Edits to a minibinder against human BTBD19

The target was human BTB/POZ domain-containing protein 19 (BTBD19): MEPLGLVVHGKAEPFSAALRSLVNNPRYSDVCFVVGQERQEVFAHRCLLACRCNFFQRLLGTEPGPGVPSPVVLSTVPTEAFLAVLEFLYTNSVKLYRHSVLEVLTAAVEYGLEELRELCLQFVVKVLDVDLVCEALQVAVTFGLGQLQERCVAFIEAHSQEALRTRGFLELSAAALLPLLRSDKLCVDEAELVRAARSWARVGAAVLERPVAEVAAPVVKELRLALLAPAELSALEEQNRQEPLIPVEQIVEAWKCHALRRGDEARGAPCRRRRGTLPREHHRFLDLSFK

The starting design was an 81-residue minibinder: SKTVIIRIYAWRHSPEEIIRKAWEEAREYAEEGYEVFIIIYGGTEEELRRILEALKELLEKAGLKVRVEVEDGYIWIIARE

Folding the sequences together gives this model.
Amino acid sequence: MEPLGLVVHGKAEPFSAALRSLVNNPRYSDVCFVVGQERQEVFAHRCLLACRCNFFQRLLGTEPGPGVPSPVVLSTVPTEAFLAVLEFLYTNSVKLYRHSVLEVLTAAVEYGLEELRELCLQFVVKVLDVDLVCEALQVAVTFGLGQLQERCVAFIEAHSQEALRTRGFLELSAAALLPLLRSDKLCVDEAELVRAARSWARVGAAVLERPVAEVAAPVVKELRLALLAPAELSALEEQNRQEPLIPVEQIVEAWKCHALRRGDEARGAPCRRRRGTLPREHHRFLDLSFK
Amino acid sequence: SKTVIIRIYAWRHSPEEIIRKAWEEAREYAEEGYEVFIIIYGGTEEELRRILEALKELLEKAGLKVRVEVEDGYIWIIARE
């Protein structure tokens, strides 16, 4: 016969406050992290980390080594984000801020902290704005966060011109840029989109130490060149001679669409005008694609 | 023992640059006695496979014991003496 018992609970806030006082506290600590590019020391407690997080259980092992604790270097995570992770591990709660939530989210995914990941995702969606959305999209694509990706794409579709002018846009991977360029809902004139793609490719070329054309190759087919006016196509050809971005064959296909005065539905790159953009006079030659 | 975690975002580098940067940093820390963890995010499965093969070969030639763990969307490479 199992005796009857009652579970009783103490006050949660004093318990949480006591554990919070141990975050980055050398008292009783048995591991030191060296965090970020500034190599900031952060003190922690192996038992709390290992019992709350399989990543740290694996990283730290079950017993500390003899002698002075050896440092654990976390060279790329920002100190603020790491401290937020520690606070969550110690107290099951954390204050999230717009400026750091994407790094906390990244750490949560890396460390396998599913609940913190979900809490960060909810917060990102609530604080999403033009200046954050592209970086959030990149994180979503990197980690396969489908719901966040959909929310970011929808936000960019609603704020297209502003989003394309941000630093975050210029820093997108090709994989993150592709969903934007494929979208019929991207409310940007195609000539402006070509200019944005060139700017994006230039930044990628400098970072990757590769030619602009090579950086742009994965995405340029999504540009709808038939939507460009003949003068704009001519200007693009001149720019392409000076700084190659788009294969000549793709420009030739756009000229064929204009010369034949209709879209090439059998072979065509998309000729559909992006939803929400104003129709232009030369689009009338592409009538099968717009109706 | 000393531990370092090196994170690399594949969309910011070519596969060749990832291999070079990861190898140089890992070697430097390993020479100082660190157990090295390399985490590479992003990239296609084929790109990650090629990076893994090259880094494992380089690290093993340097006398390091290498263990590789593949997660959904990224590689976790562990190297130690």

The site on the target included an exposed strand, Val72 to Leu74, followed by a polar loop at Ser75 and Thr76. Nearby helices presented the hydrophobic Phe55 and Leu59 and the acidic Glu103 and Glu110, and farther along lay Thr142, Phe143 and the stretch from Leu208 to Arg210. All structures and binding effects described here were predicted by computation, and none was measured.

The first variant combined R7H in the binder's first strand, W11L in a loop, Y29I in the first helix and I39K in the second strand, and was predicted to be deleterious. Neither it nor the starting design could be placed reliably on the target, so contacts offered no explanation.

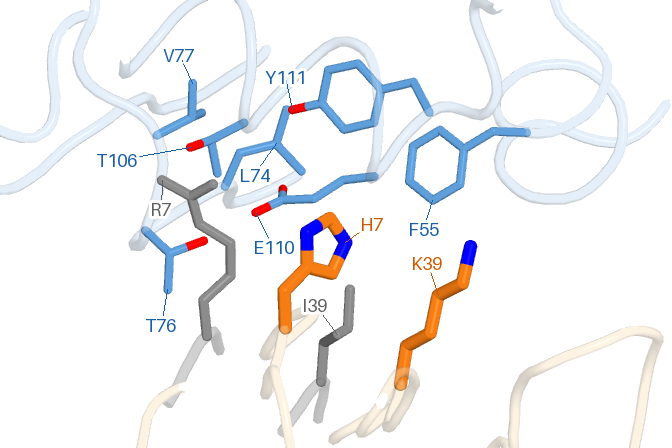
R7H and I39K near target Phe55, Thr76 and Glu110, with old side chains in gray, new ones in orange and target residues in blue. Only one of the repeated predictions is pictured each time, with dashes for its possible hydrogen bonds; only those that persist from model to model count as bonds in the text.

Again from the starting design, the loop edits K2V and W11D, with Y29Q in the first helix, were expected to hurt. The binding mode remained undefined, and these edits were also dropped.

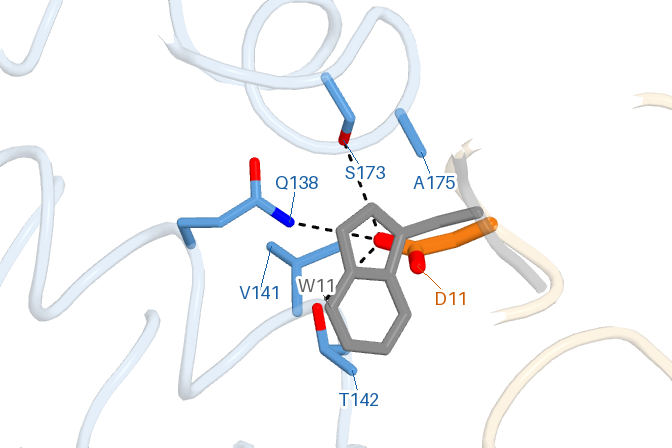
W11D near target Gln138, Thr142 and Ser173, with the old binder laid onto the new pose.

The next variant carried T3I and I5W in the first strand, I39Y in the second and I78E in a loop, and was predicted to be beneficial. The binder now had a defined position, with its first strand paired against the target's. Binder Ile3 made backbone hydrogen bonds with target Val73 and lay against Leu59 and Val72. Binder Trp5 continued the pairing with target Val73 and Ser75 while covering Phe55, Leu59 and Leu74. Binder Tyr39 and Glu78 made no lasting contact, so the larger hydrophobic groups on the first strand were the likeliest cause, although no edit was isolated. All four were carried forward.

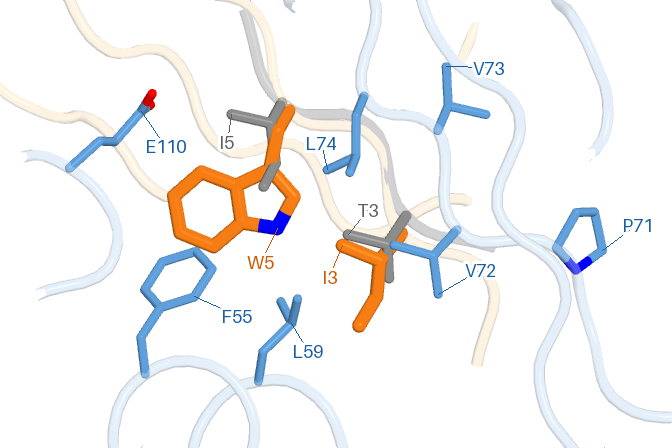
I5W and T3I beside target Phe55, Leu59 and Pro71 to Leu74.

Combining W5F in the first strand with S14D in the following loop was expected to give a much weaker binder. The defined placement was lost. Beforehand, binder Trp5 had occupied the hydrophobic patch and Ser14 had only grazed target Leu208. Either the smaller ring or the new negative charge could have been responsible, and neither was kept.

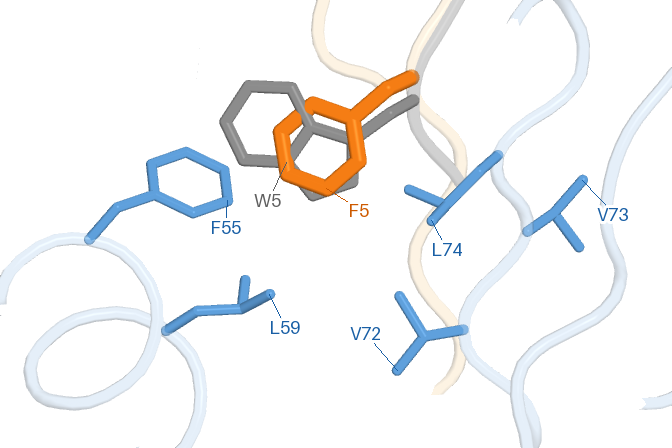
W5F beside target Phe55, Leu59 and Leu74.

The single edit I6S, in the first strand, was predicted to be strongly beneficial. Binder Ile6 had brushed target Ser75, and the serine made similarly light contact with Ser75 and Thr76. Binder Glu25 gained a hydrogen bond to target Ser75, while Trp5 lost a backbone bond to that residue but kept its strand pairing. A small polar side chain may have let this polar loop settle against the binder, though the contact changes were modest for so large an effect. This became the best design so far.

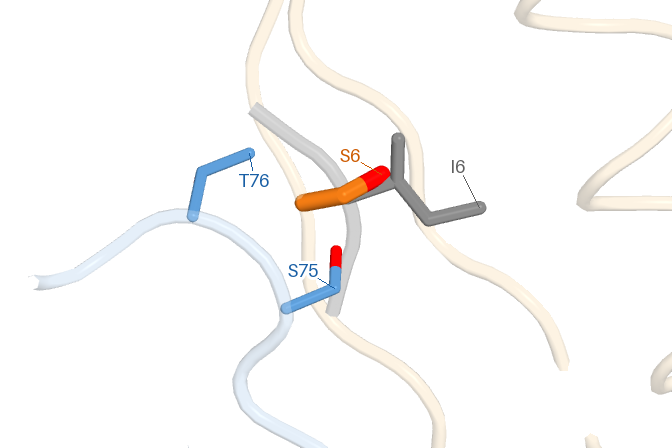
I6S next to target Ser75 and Thr76.

R7Q in the first strand, together with Y34L in a loop, was expected to hurt badly, and was discarded. Binder Arg7 had formed salt bridges with target Glu103 and Glu110 and a backbone hydrogen bond to Thr76, while binder Tyr34 had rested on target Val73. The variant no longer docked convincingly. Losing the positive charge beside the acidic helix was a plausible cause, but the loss of the aromatic ring could have contributed.

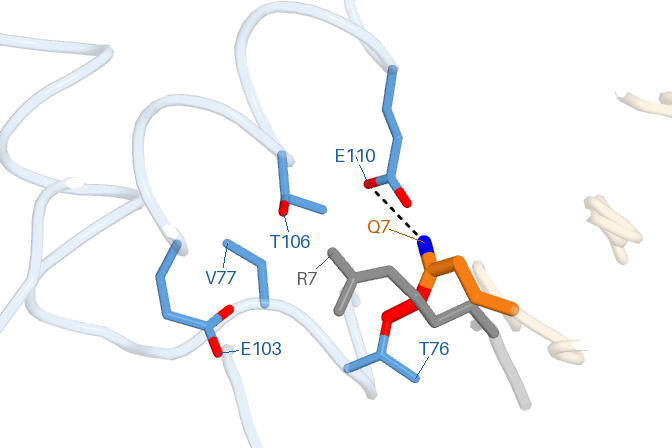
R7Q near target Thr76, Glu103 and Glu110.

On its own, W5F was predicted to be neutral. Phenylalanine preserved the strand pairing and the contacts with target Phe55 and Leu74, and also touched Leu59. This cast suspicion on S14D in the earlier pair, perhaps through repulsion from target Glu209, although binder position 6 had changed in between. Trp5 stayed.

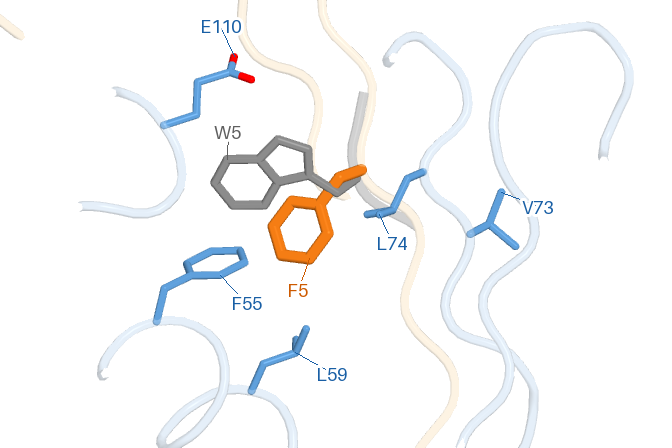
W5F among target Phe55, Leu59, Val73 and Leu74.

E47M, in the binder's second helix, was expected to make little difference and was not retained. Neither side chain engaged the target steadily, and small gains elsewhere, such as binder Ile3 touching target Val72, brought no predicted advantage.

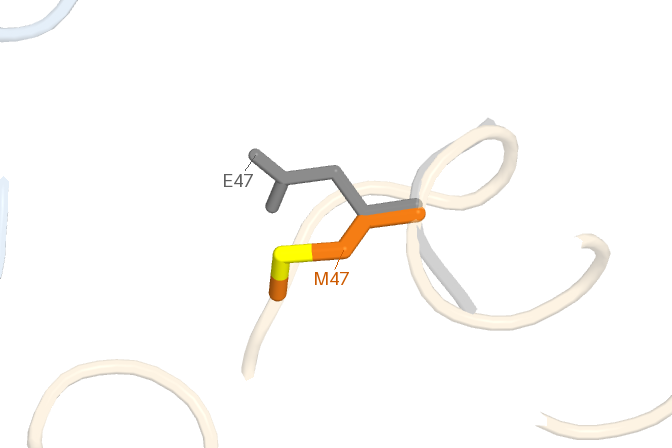
E47M, with no target residue close enough to be drawn.

A variant with W5L in the first strand and F37W and Y39W in the second was predicted to be neutral. Leucine kept the backbone pairing and still covered target Phe55 and Leu74. The new tryptophans reached the target where their predecessors had not, Trp37 at Phe55 and Leu59, and Trp39 at Phe55 and Glu110. However, binder Ser14 and Tyr29 lost packing, and binder Arg67 approached the like-charged target Arg58. Gains and losses may have cancelled, and the edits were set aside.

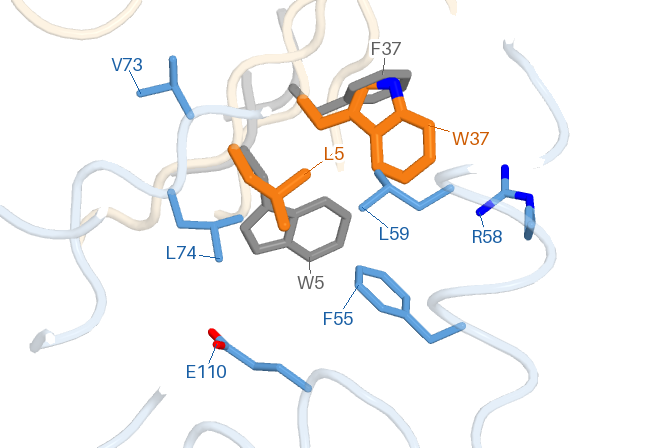
W5L and F37W beside target Phe55, Arg58, Leu59 and Leu74.

E17R in the first helix, paired with Y39R in the second strand, was expected to help slightly. Binder Glu17 had made no persistent contact, whereas arginine formed a salt bridge with target Glu209. Binder position 39 remained out of steady contact, while Tyr34 gained packing against target Pro71, and Tyr41 against target Glu110. The new charge pair was a reasonable explanation, but the edits were not separated. Both entered the best design so far.

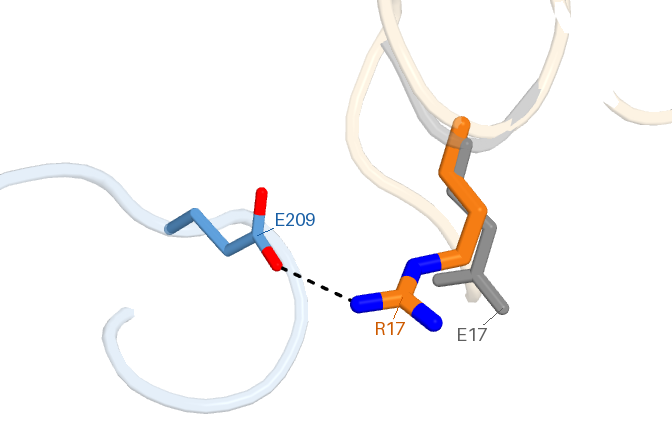
E17R beside target Glu209.

F37W in the second strand and E71K in a binder loop were together predicted to be neutral. Unlike the phenylalanine, Trp37 reached target Leu59, while the loop position stayed uninvolved. Binder Trp5 traded contact with target Leu74 for Glu110, and the packing just gained by Tyr34 and Tyr41 disappeared. Neither edit was adopted.

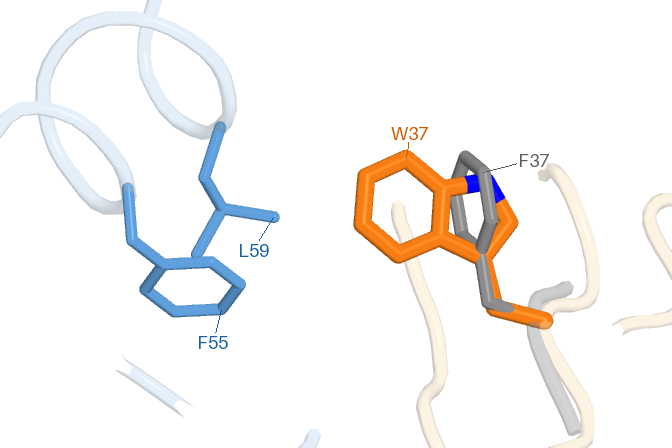
F37W near target Phe55 and Leu59.

S6I, which restored the original first-strand residue, was expected to produce a weaker binder. Ser6 had by now been hydrogen bonded to target Ser75, which isoleucine merely skimmed. Binder Glu25 also lost its bond to that serine, Arg7 its backbone bond to target Thr76, and Arg17 its salt bridge. This supported the inference that a small polar residue suited the position, and Ser6 was kept.

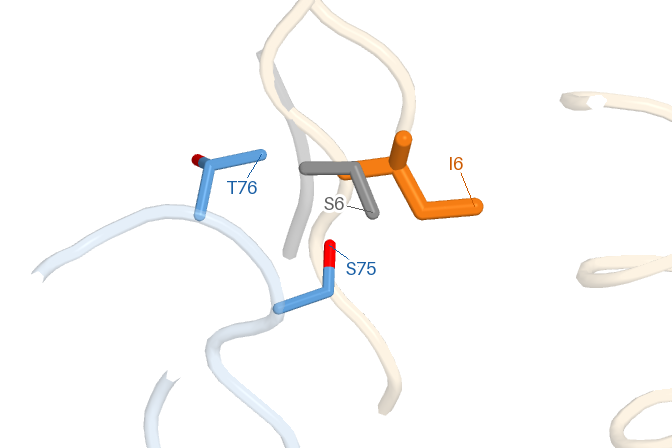
S6I next to target Ser75 and Thr76.

V4F, also in the first strand, was expected neither to help nor to hurt. The ring extended valine's contact with target Val73 to Ser75, but binder Trp5, Arg7 and Glu25 lost contacts with target Phe55, Glu103 and Ser75, respectively. The added bulk seemed only to redistribute interactions, and Val4 remained.

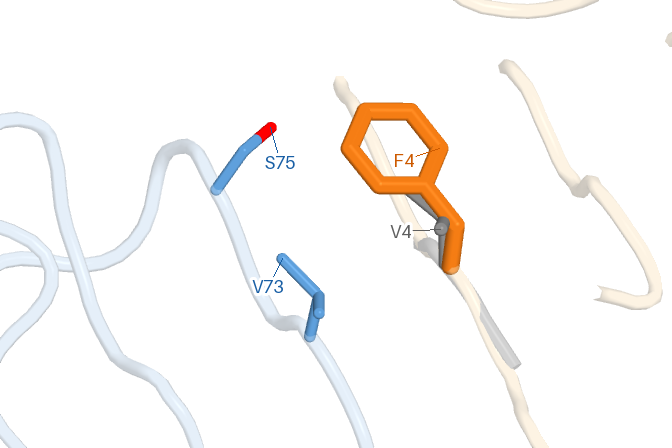
V4F against target Val73 and Ser75.

K2E in the N-terminal loop, Y9W in the first strand and F37W in the second were predicted to be neutral in combination. Binder Glu2 lay against target Pro71 as lysine had. Trp9 settled onto target Thr106, Thr142 and Phe143, which tyrosine had scarcely reached, and Trp37 again met target Leu59. Binder Glu47 gained a salt bridge with target Arg210, but those from Arg7 to target Glu103 and Arg17 to target Glu209 were lost, possibly offsetting the gains. The edits were not kept.

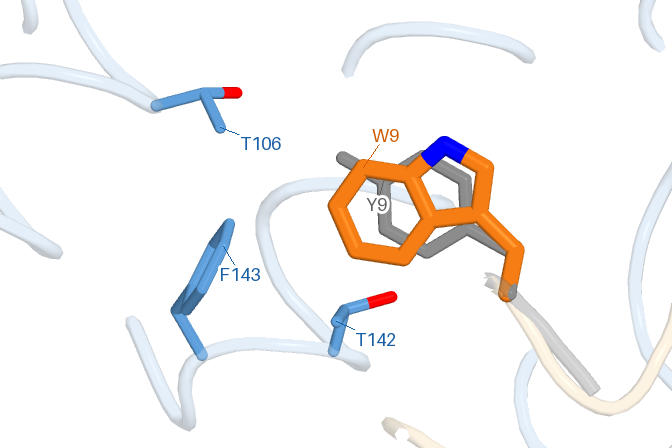
Y9W beside target Thr106, Thr142 and Phe143.

The best design overall carried T3I, I5W, I6S, E17R, I39R and I78E relative to the start, and was expected to be a much stronger binder, with a confidently modelled interface: SKIVWSRIYAWRHSPERIIRKAWEEAREYAEEGYEVFIRIYGGTEEELRRILEALKELLEKAGLKVRVEVEDGYIWIEARE

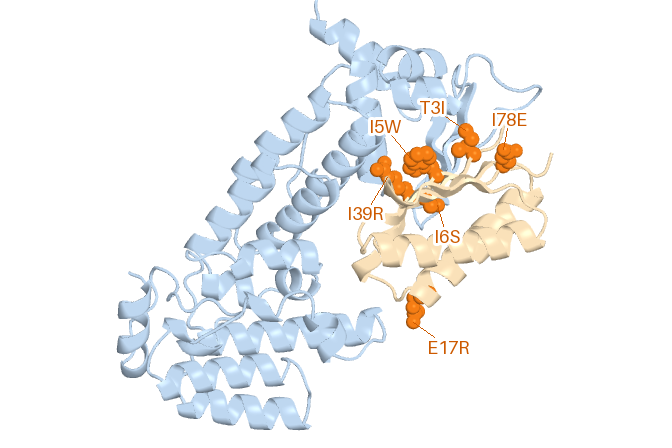
The final complex, with the target in pale blue, the binder in pale orange and side chains that differ from the start as orange spheres.

Taken together, the predictions favored a binder whose first strand paired with the target backbone from Pro71 to Ser75, with hydrophobic side chains at positions 3 and 5 covering target Phe55, Leu59 and Leu74. Tryptophan and phenylalanine served comparably at position 5 with Ser6 present, and leucine was tolerated alongside other edits. The clearest preference was for a small polar serine over isoleucine at position 6. Less directly, the predictions supported arginine at position 7, facing target Glu103 and Glu110, and at 17, facing Glu209. Binder Glu25 added a hydrogen bond to target Ser75, and the aromatic Trp11, Tyr29, Tyr34 and Tyr41 supplied surrounding contacts.

The predictions argued against hydrophobic bulk at binder position 6 and, more tentatively, against an acid at 14 or replacing Arg7 and Tyr34 together. Larger aromatic residues at 4, 9, 37 and 39 added local contacts, but each came with losses elsewhere and no predicted gain in binding.